# Nanobody variants against the flagellar protein FlgD

Target, basal-body rod modification protein FlgD from Marivivens (possibly a single domain): MTEVTATTGNPFYLNQIGEVTTSEASNGMLAQEDFLTLLTTQLQNQDPLSPMDNAEFLGQMAQFSTVEGIEDVNAGIEALTEAVSNNQVQTAAGFLGRSVLASGNIARPGNDGAVRGMAELQAAVSDVTVTYTDPTTGDILHTQELGAHSDGWMSFDWEDVPTEIADSRSPVMVTVTGTSETGTISAPVSVFARVESALGGPATPNITLLVEDYGALDSLEVSAFR

Starting nanobody: EVQLVESGGGLVQPGGSLRLSCAASGFNLRIQYMYWVRQAPGKGLEWVSEINGGGSITKYADSVEGRFTISRDNAKNTLYLQMNSLRPEDTAVYYCAKNLWYEDDTVKTSGSRGQGTLVTVSS

The two are predicted to dock like this:
């Protein structure tokens, strides 16, 4: 219920001279042009005895401009929010069906049948051994000798995975060891694990990835994918 | 995200027993090797025990073999350490972990370690 008679004692509501609805004047540019036209008309017909009327009009018009500025900021915020949301959807779609590097030493053969990952060697080593073990039985499935390696990131790939393991996508435990100046060391392992789904949130740029065997990972914490 | 929460520690007399629990979430516990490590006051981390995903393979440090038993309940996503015949030298903060590596005798974890639970063995 719009009670017009109680609030309409004033100057742009036209119950006083014939009805002009302000609904079409909700465009701020048209209202400003009309205000300037009225002000110019009053100045051309000027009555020097009533200068306060112009100051009141200018004050009211400044208030309208402030509200329009706030509405423009809100519209900009909405457009930015939509752009972030659209970017999240595009990013999430790019992860589906791929694998991401997850911290842990249990891997499954990927879409190509291979077991892949990385290790971070904490010291230079003279020999690198990558051992692939059945996590249920403890049996060694495969061993790779990769020679000397400096400290830092090292990739490993087991491409000739037996078909029974590759087809069933059985889990494989991966251990990376080497011989340093002080003795035998091992390295923290990360493995490529399948992204099962990706979830976006409306307020953040990052995507939550639901990764097979590894649970939820923040897309900003993922250091590699393939 | 990975969460590991240890509990069950406390004060116990020599010869006593405690059972530690580790509630795990945020990963597939059923296939993951899990570990207990401990840190005595003023010392580094010491590996205590490990268990494979199915619970069929267990290993123990020489200092605790025969006294400690690691187990897991995959339906409850929980890892256990039954500690019997406790000695003062078992006094430490005990942690469960899903990722370990080592440099010689020094054990390290890769951020997949709980806050720990204190076990004090004293008269």
């Amino acid at each position: 219920m719009t009670e017009v008679t109680a609030t309409t004692g004033n100057p742009f509501y036209l119950n006083q001279i014939g009805e002009v609805t302000t609904s079409e004047a909700s465009n701020g540019m048209l209202a400003q042009e009309d205000f300037l036209t009225l002000l110019t008309t009053q100045l051309q017909n000027q009555d020097p005895l009533s200068p306060m009327d112009n100051a009141e009009f200018l004050g009211q018009m400044a208030q309208f401009s402030t509200v329009e500025g706030i509405e423009d900021v809100n519209a900009g915020i909405e457009a930015l929010t939509e752009a972030v949301s659209n970017n999240q959807v595009q990013t999430a779609a790019g992860f589906l069906g791929r694998s991401v590097l997850a911290s842990g030493n249990i891997a499954r053969p990927g879409n190509d049948g291979a077991v892949r990952g990385m290790a971070e060697l904490q010291a230079a080593v003279s020999d690198v051994t990558v051992t692939y073990t059945d996590p249920t039985t403890g049996d060694i499935l495969h061993t790779q000798e990769l020679g000397a390696h400096s400290d830092g990131w090292m990739s490993f790939d087991w491409e000739d995975v037996p078909t029974e393991i590759a087809d069933s996508r059985s889990p494989v435990m991966v251990t990376v060891t080497g011989t340093s100046e002080t003795g035998t060391i091992s390295a923290p392992v990360s493995v490529f694990a399948r992204v099962e789904s990706a979830l976006g949130g409306p307020a953040t740029p990052n995507i939550t990835l639901l990764v097979e065997d590894y649970g939820a990972l923040d897309s900003l914490e993922v250091s590699a994918f393939r | 995200e990975v969460q590991l929460v240890e509990s069950g520690g406390g004060l116990v007399q020599p010869g006593g027993s405690l059972r530690l629990s580790c509630a795990a979430s945020g990963f597939n516990l059923r296939i993951q090797y899990m570990y207990w490590v401990r840190q005595a006051p003023g010392k580094g981390l010491e590996w205590v025990s490990e268990i494979n995903g199915g619970g069929s393979i267990t290993k123990y440090a020489d200092s605790v073999e025969g006294r400690f038993t690691i187990s897991r309940d995959n339906a409850k996503n929980t890892l256990y350490l039954q500690m019997n015949s406790l000695r003062p030298e078992d006094t430490a903060v005990y942690y469960c972990a899903k990722n370990l590596w080592y440099e010689d005798d020094t054990v390290k974890t890769s951020g997949s370690r709980g806050q720990g639970t204190l076990v004090t063995v004293s008269s």

All three binder loops reach the site. CDR1 lies against target Ile106, Pro171, Asp213 and Tyr214, and extends to Pro135 and Met173. CDR2 meets the target loop from Pro135 to Thr137, while CDR3 pairs with the target strand from Thr184 to Ser186. Numbering runs sequentially along each chain rather than by an antibody scheme.

Nothing here is measured: the structures are predicted, and each effect is judged by how a model rates the interface.

## CDR3 and the CDR1 contact with target Asp213

The first candidate, Asp105Gly, leaves predicted binding essentially unchanged. Neither the aspartate nor the glycine holds a steady contact with the target, which suggests that this CDR3 side chain contributes little. The mutation is not carried forward.

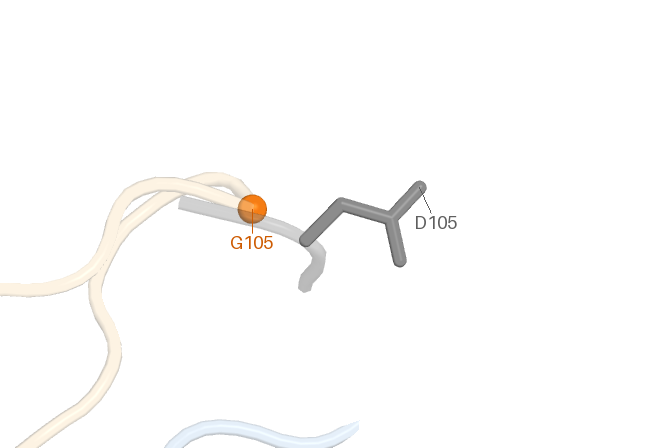
Asp105Gly, with the old side chain in gray and the new in orange; target residues, blue in other close-ups, are too distant to appear. The close-ups each come from a single predicted structure, whose polar contacts are dashed; the text follows the consensus of the predictions, so the two can differ.

With Asn28Lys, computed binding goes down sharply. Binder Asn28 rests against target Asp213 and hydrogen-bonds to it through both backbone and side chain. Lysine might seem a natural partner for an aspartate, but the model cannot place this candidate reliably. The reach and geometry of the short amide probably matter more than an opposite charge.

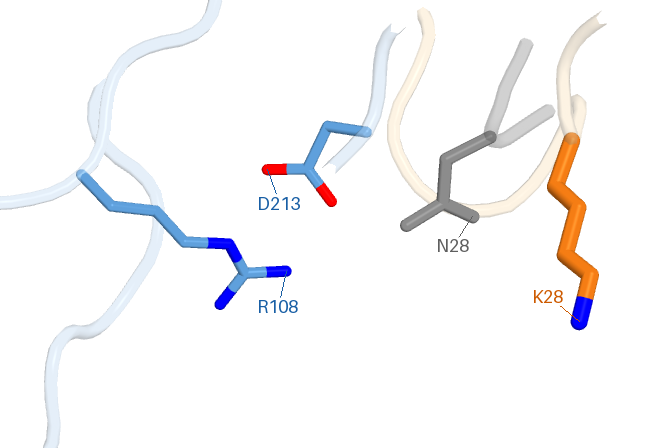
Asn28Lys, overlaid on the earlier pose beside target Arg108 and Asp213.

## CDR2 and the loop around target Pro135

Asn52Arg makes the nanobody far less likely to bind, by the model. The binder's asparagine hydrogen-bonds to the backbone of target Pro135 and Thr136, whereas arginine yields no dependable complex. Its much longer side chain may be unable to make those close-range bonds.

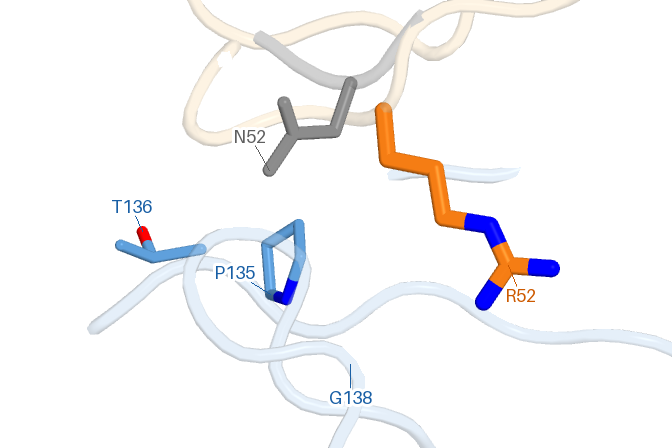
Asn52Arg, superimposed on the earlier pose with target Pro135, Thr136 and Gly138.

The modelled interface deteriorates badly with Gly53Tyr. Binder Gly53 only grazes target Pro135, and with tyrosine the nanobody's placement becomes uncertain. There may be no room for a ring, or the CDR2 turn may need backbone angles that glycine adopts most easily.

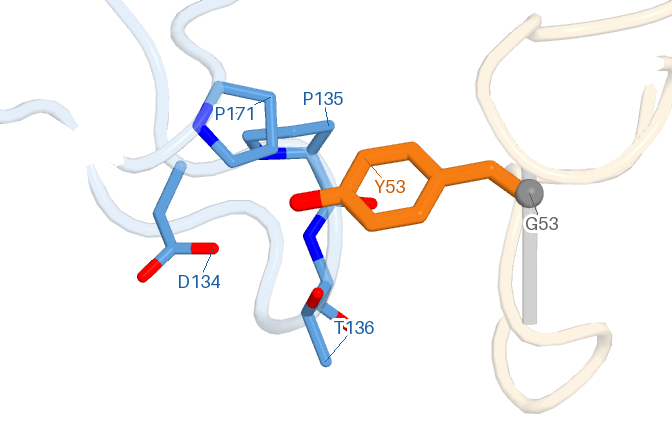
Gly53Tyr, set on the earlier pose near target Asp134, Pro135, Thr136 and Pro171.

## CDR1 and the patch around target Ile106

Gln32Met improves predicted binding. The binder's glutamine merely brushes target Asn105 and Ile106, while methionine settles against Ile106, Asp213 and Tyr214. A flexible, nonpolar side chain plausibly suits the isoleucine and aromatic ring better than a polar amide does. This candidate becomes the best design so far, and Met32 is carried forward.

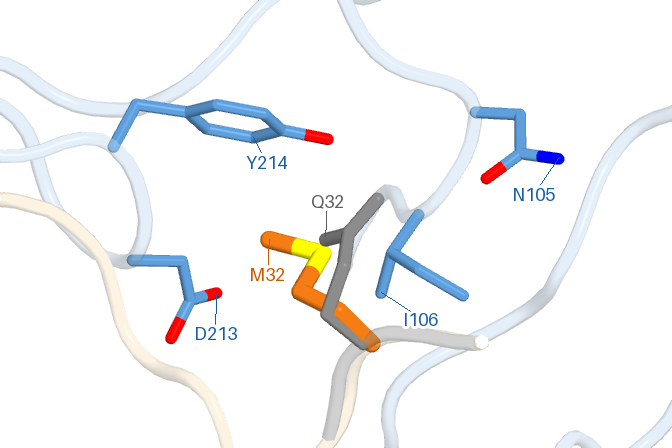
Gln32Met among target Asn105, Ile106, Asp213 and Tyr214.

On that background, Asn28Pro greatly reduces predicted binding. The asparagine's hydrogen bonds to target Asp213 give way to a complex that the model cannot settle. Proline has no backbone NH and restricts the loop, but since lysine also fares poorly, losing the side-chain amide is the simpler shared explanation.

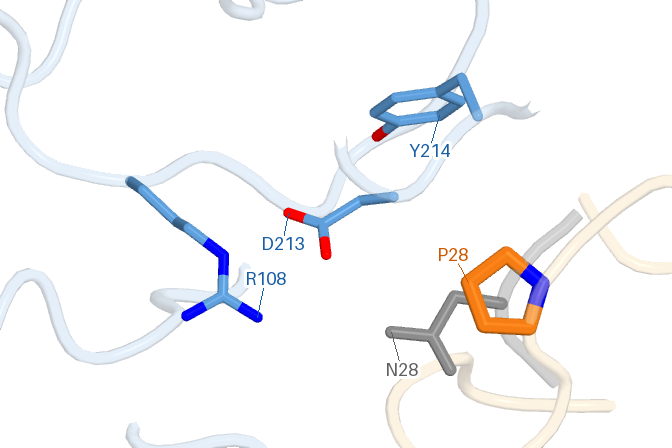
Asn28Pro beside target Arg108, Asp213 and Tyr214.

For Phe27Val/Ile31Met/Lys98Met, computed binding falls steeply. In the best design so far, binder Phe27 leans on target Tyr214, binder Ile31 fits against target Ile106, Pro171 and Asp213, and binder Lys98 in CDR3 hydrogen-bonds to the backbone of target Ser103. The candidate has no trustworthy placement. It loses a ring, a branched shape and a hydrogen-bond donor together, so no single mutation can be blamed.

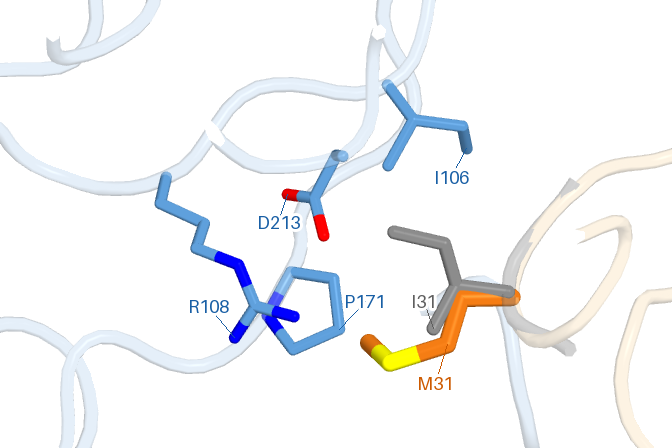
Ile31Met, overlaid on the earlier pose with target Ile106, Arg108, Pro171 and Asp213.

## Binder Tyr33 and the CDR3 strand pairing

Tyr33Ser/Gly53His/Asp104Ser is much less likely to bind, according to the model. Beforehand, binder Tyr33 covers target Pro135 and Met173, and binder Gly53 has no stable contact. Binder Asp104 touches and hydrogen-bonds to target Thr182 while pairing backbones with Thr184. Afterwards, no convincing arrangement emerges. The serines may be too short to replace these contacts, or histidine may crowd CDR2.

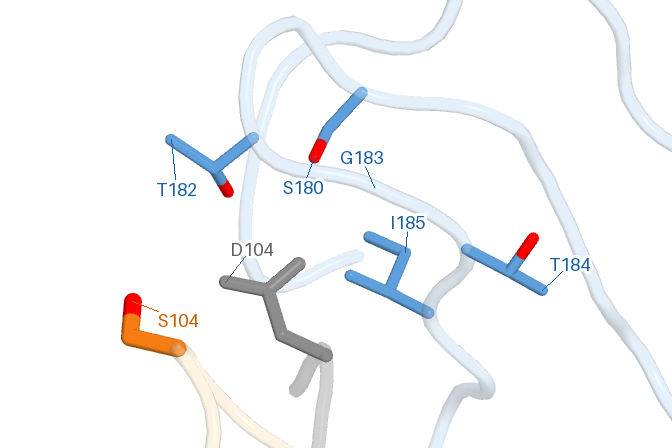
Asp104Ser, placed on the earlier pose near target Ser180, Thr182 and Thr184.

Tyr33Val/Trp101Val/Tyr102Leu causes a large deterioration in the modelled interface. Besides the Tyr33 ring, the binder gives up Trp101, which lies across target Gln122, Ser186, Ala187 and Pro188, and Tyr102, which follows target Thr184 to Ser186 and bonds to Ser186 through its backbone. The replacements remain hydrophobic, yet the model finds no clear way to dock them. Broad aromatic surfaces may be needed at one or more of these positions.

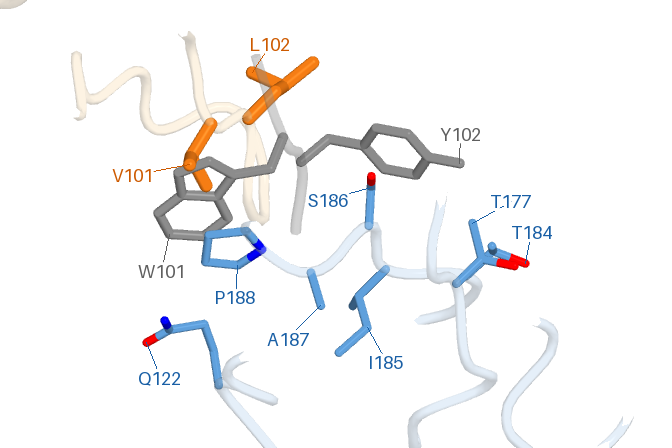
Trp101Val and Tyr102Leu by target Gln122 and the stretch from Thr184 to Pro188.

Predicted binding is also strongly reduced by Tyr33Ile/Lys98Thr/Asp104Tyr. The mutations replace the ring on target Pro135 and Met173, the amine that reaches target Ser103, and the carboxylate beside target Thr182. Any of these losses could matter, and the new complex is too uncertain to tell them apart.

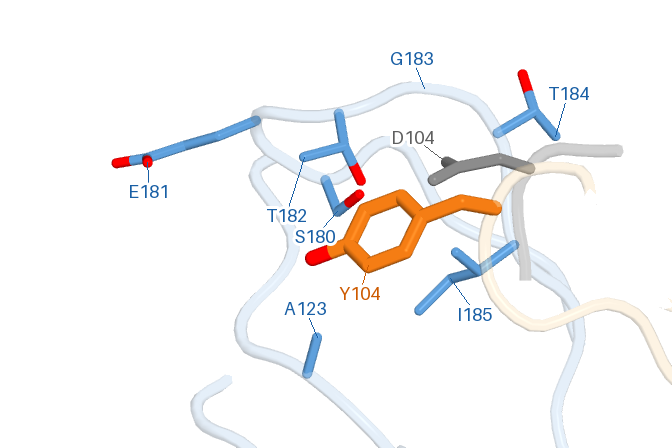
Asp104Tyr, superimposed on the earlier pose with target Ala123 and Ser180 through Ile185.

## Around target Pro135 and across the binder loops

Asn52Gly sends computed binding far down. Glycine makes only glancing contact with target Pro135, and the side-chain hydrogen bonds to the backbone of Pro135 and Thr136 are gone. Since both lengthening and removing this side chain are costly, the position appears to need a polar group at about asparagine's reach.

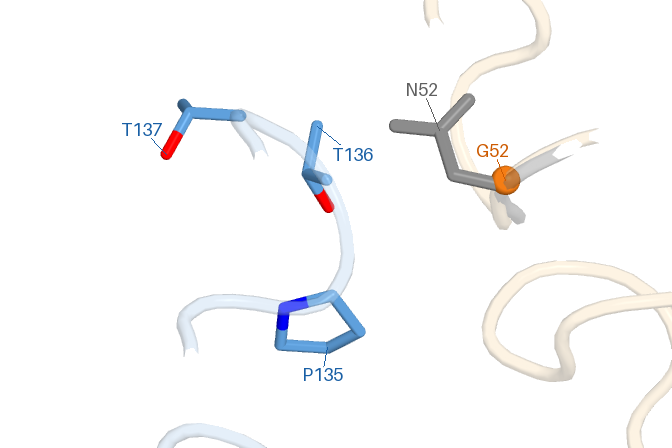
Asn52Gly next to target Pro135, Thr136 and Thr137.

With Tyr33Arg alone, the modelled interface deteriorates severely. Tyrosine offers a flat face to the nonpolar target residues Pro135 and Met173, whereas the arginine candidate cannot be positioned with confidence. A charged group probably suits this patch poorly. Losing the ring could also contribute to the earlier results with serine, valine and isoleucine, although those come with other mutations.

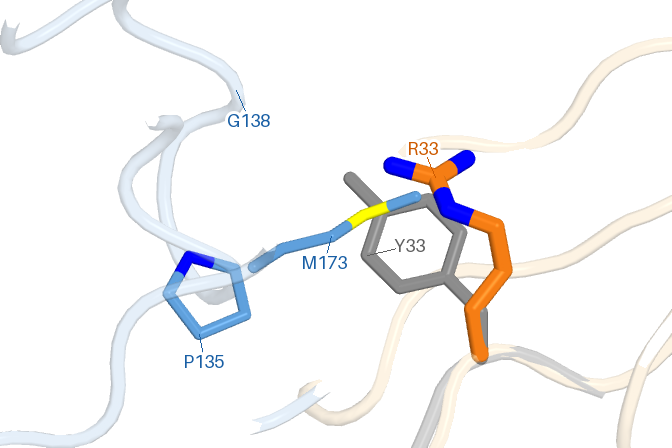
Tyr33Arg, laid over the earlier pose beside target Pro135, Gly138 and Met173.

The model rates Ile31Asn/Asn52Arg/Tyr102Ile far less likely to bind. A polar amide replaces the isoleucine against target Ile106 and Pro171, the amide bonded to the target's Pro135 loop is lost, and so is the ring along the target strand. No reliable binding mode remains. Asn52Arg is already damaging alone, so little can be concluded about the other two mutations.

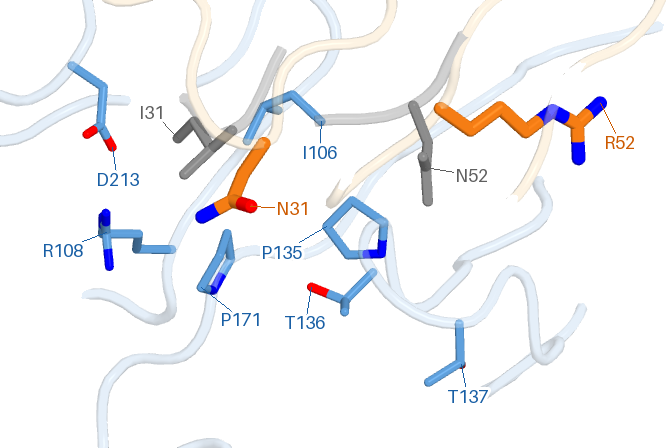
Ile31Asn and Asn52Arg, overlaid on the earlier pose with target Ile106, Pro135, Thr136, Pro171 and Asp213.

With Leu29Phe/Met32Gln/Leu100Ile, computed binding goes up, and the candidate becomes the best design so far. Binder position 32 returns to glutamine, trading methionine's packing for a light touch on target Asn105 and Ile106. Binder positions 29 and 100 have no lasting target contact before or after, so their own contacts do not explain the gain.

CDR2 does change: binder Gly53 and Gly54 gain backbone-to-backbone hydrogen bonds with target Pro135 and Thr136, respectively. Meanwhile, binder Asn52 loses its bond to target Pro135, binder Ser56 its bond to target Thr136, and binder Ile57 its contact with target Thr137. Repacking within the nanobody may reposition this loop.

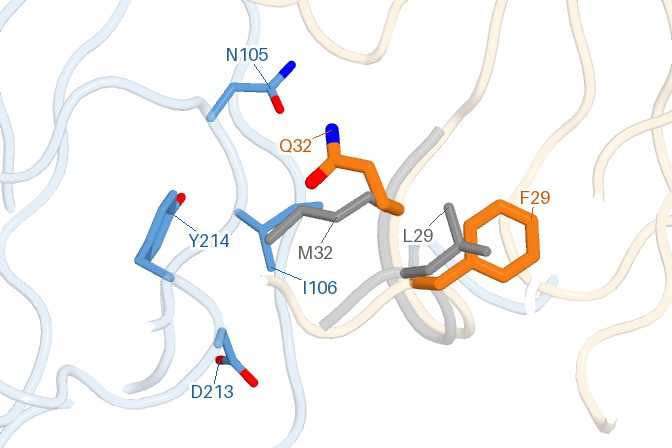
Met32Gln and Leu29Phe with target Asn105, Ile106, Asp213 and Tyr214.

## The whole interface

That last candidate is the best design overall: EVQLVESGGGLVQPGGSLRLSCAASGFNFRIQYMYWVRQAPGKGLEWVSEINGGGSITKYADSVEGRFTISRDNAKNTLYLQMNSLRPEDTAVYYCAKNIWYEDDTVKTSGSRGQGTLVTVSS

It differs from the start only by Leu29Phe/Leu100Ile, yet its predicted binding is greatly improved and its interface is confidently modelled. Neither mutation is tried alone, so the credit belongs to the pair.

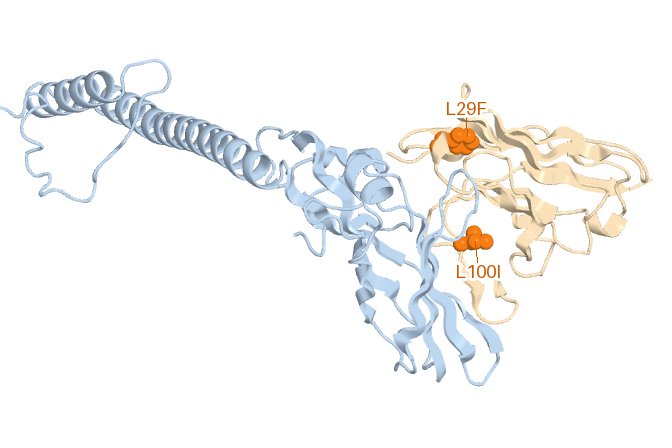
The final complex, with the target in pale blue, the binder in pale orange and the side chains changed by Leu29Phe/Leu100Ile as orange spheres.

Against this target, the predictions favor short polar side chains and backbone hydrogen bonds, flanked by nonpolar packing. In CDR1, that means the Asn28 amide on target Asp213, hydrophobic Ile31 against target Ile106 and Pro171, and the Tyr33 ring over target Pro135 and Met173. In CDR2, they favor Asn52 and glycines at 53 and 54, all bonding to the backbone of the target loop. In CDR3, aromatic Trp101 and Tyr102 cover target Thr184 to Pro188, and binder Asp104 bonds to target Thr182 and Thr184. Support for these three residues and Ile31 is less direct, because they are mutated only in combinations.

The model also favors binder Phe29 with Ile100, away from the contact surface. Methionine at binder position 32 helps predicted binding on the starting background but is untested with that pair. The changes to avoid, by these predictions, are lysine or proline at binder position 28, arginine at 33, arginine or glycine at 52, a bulky ring at 53, and the removal of several interface aromatics at once.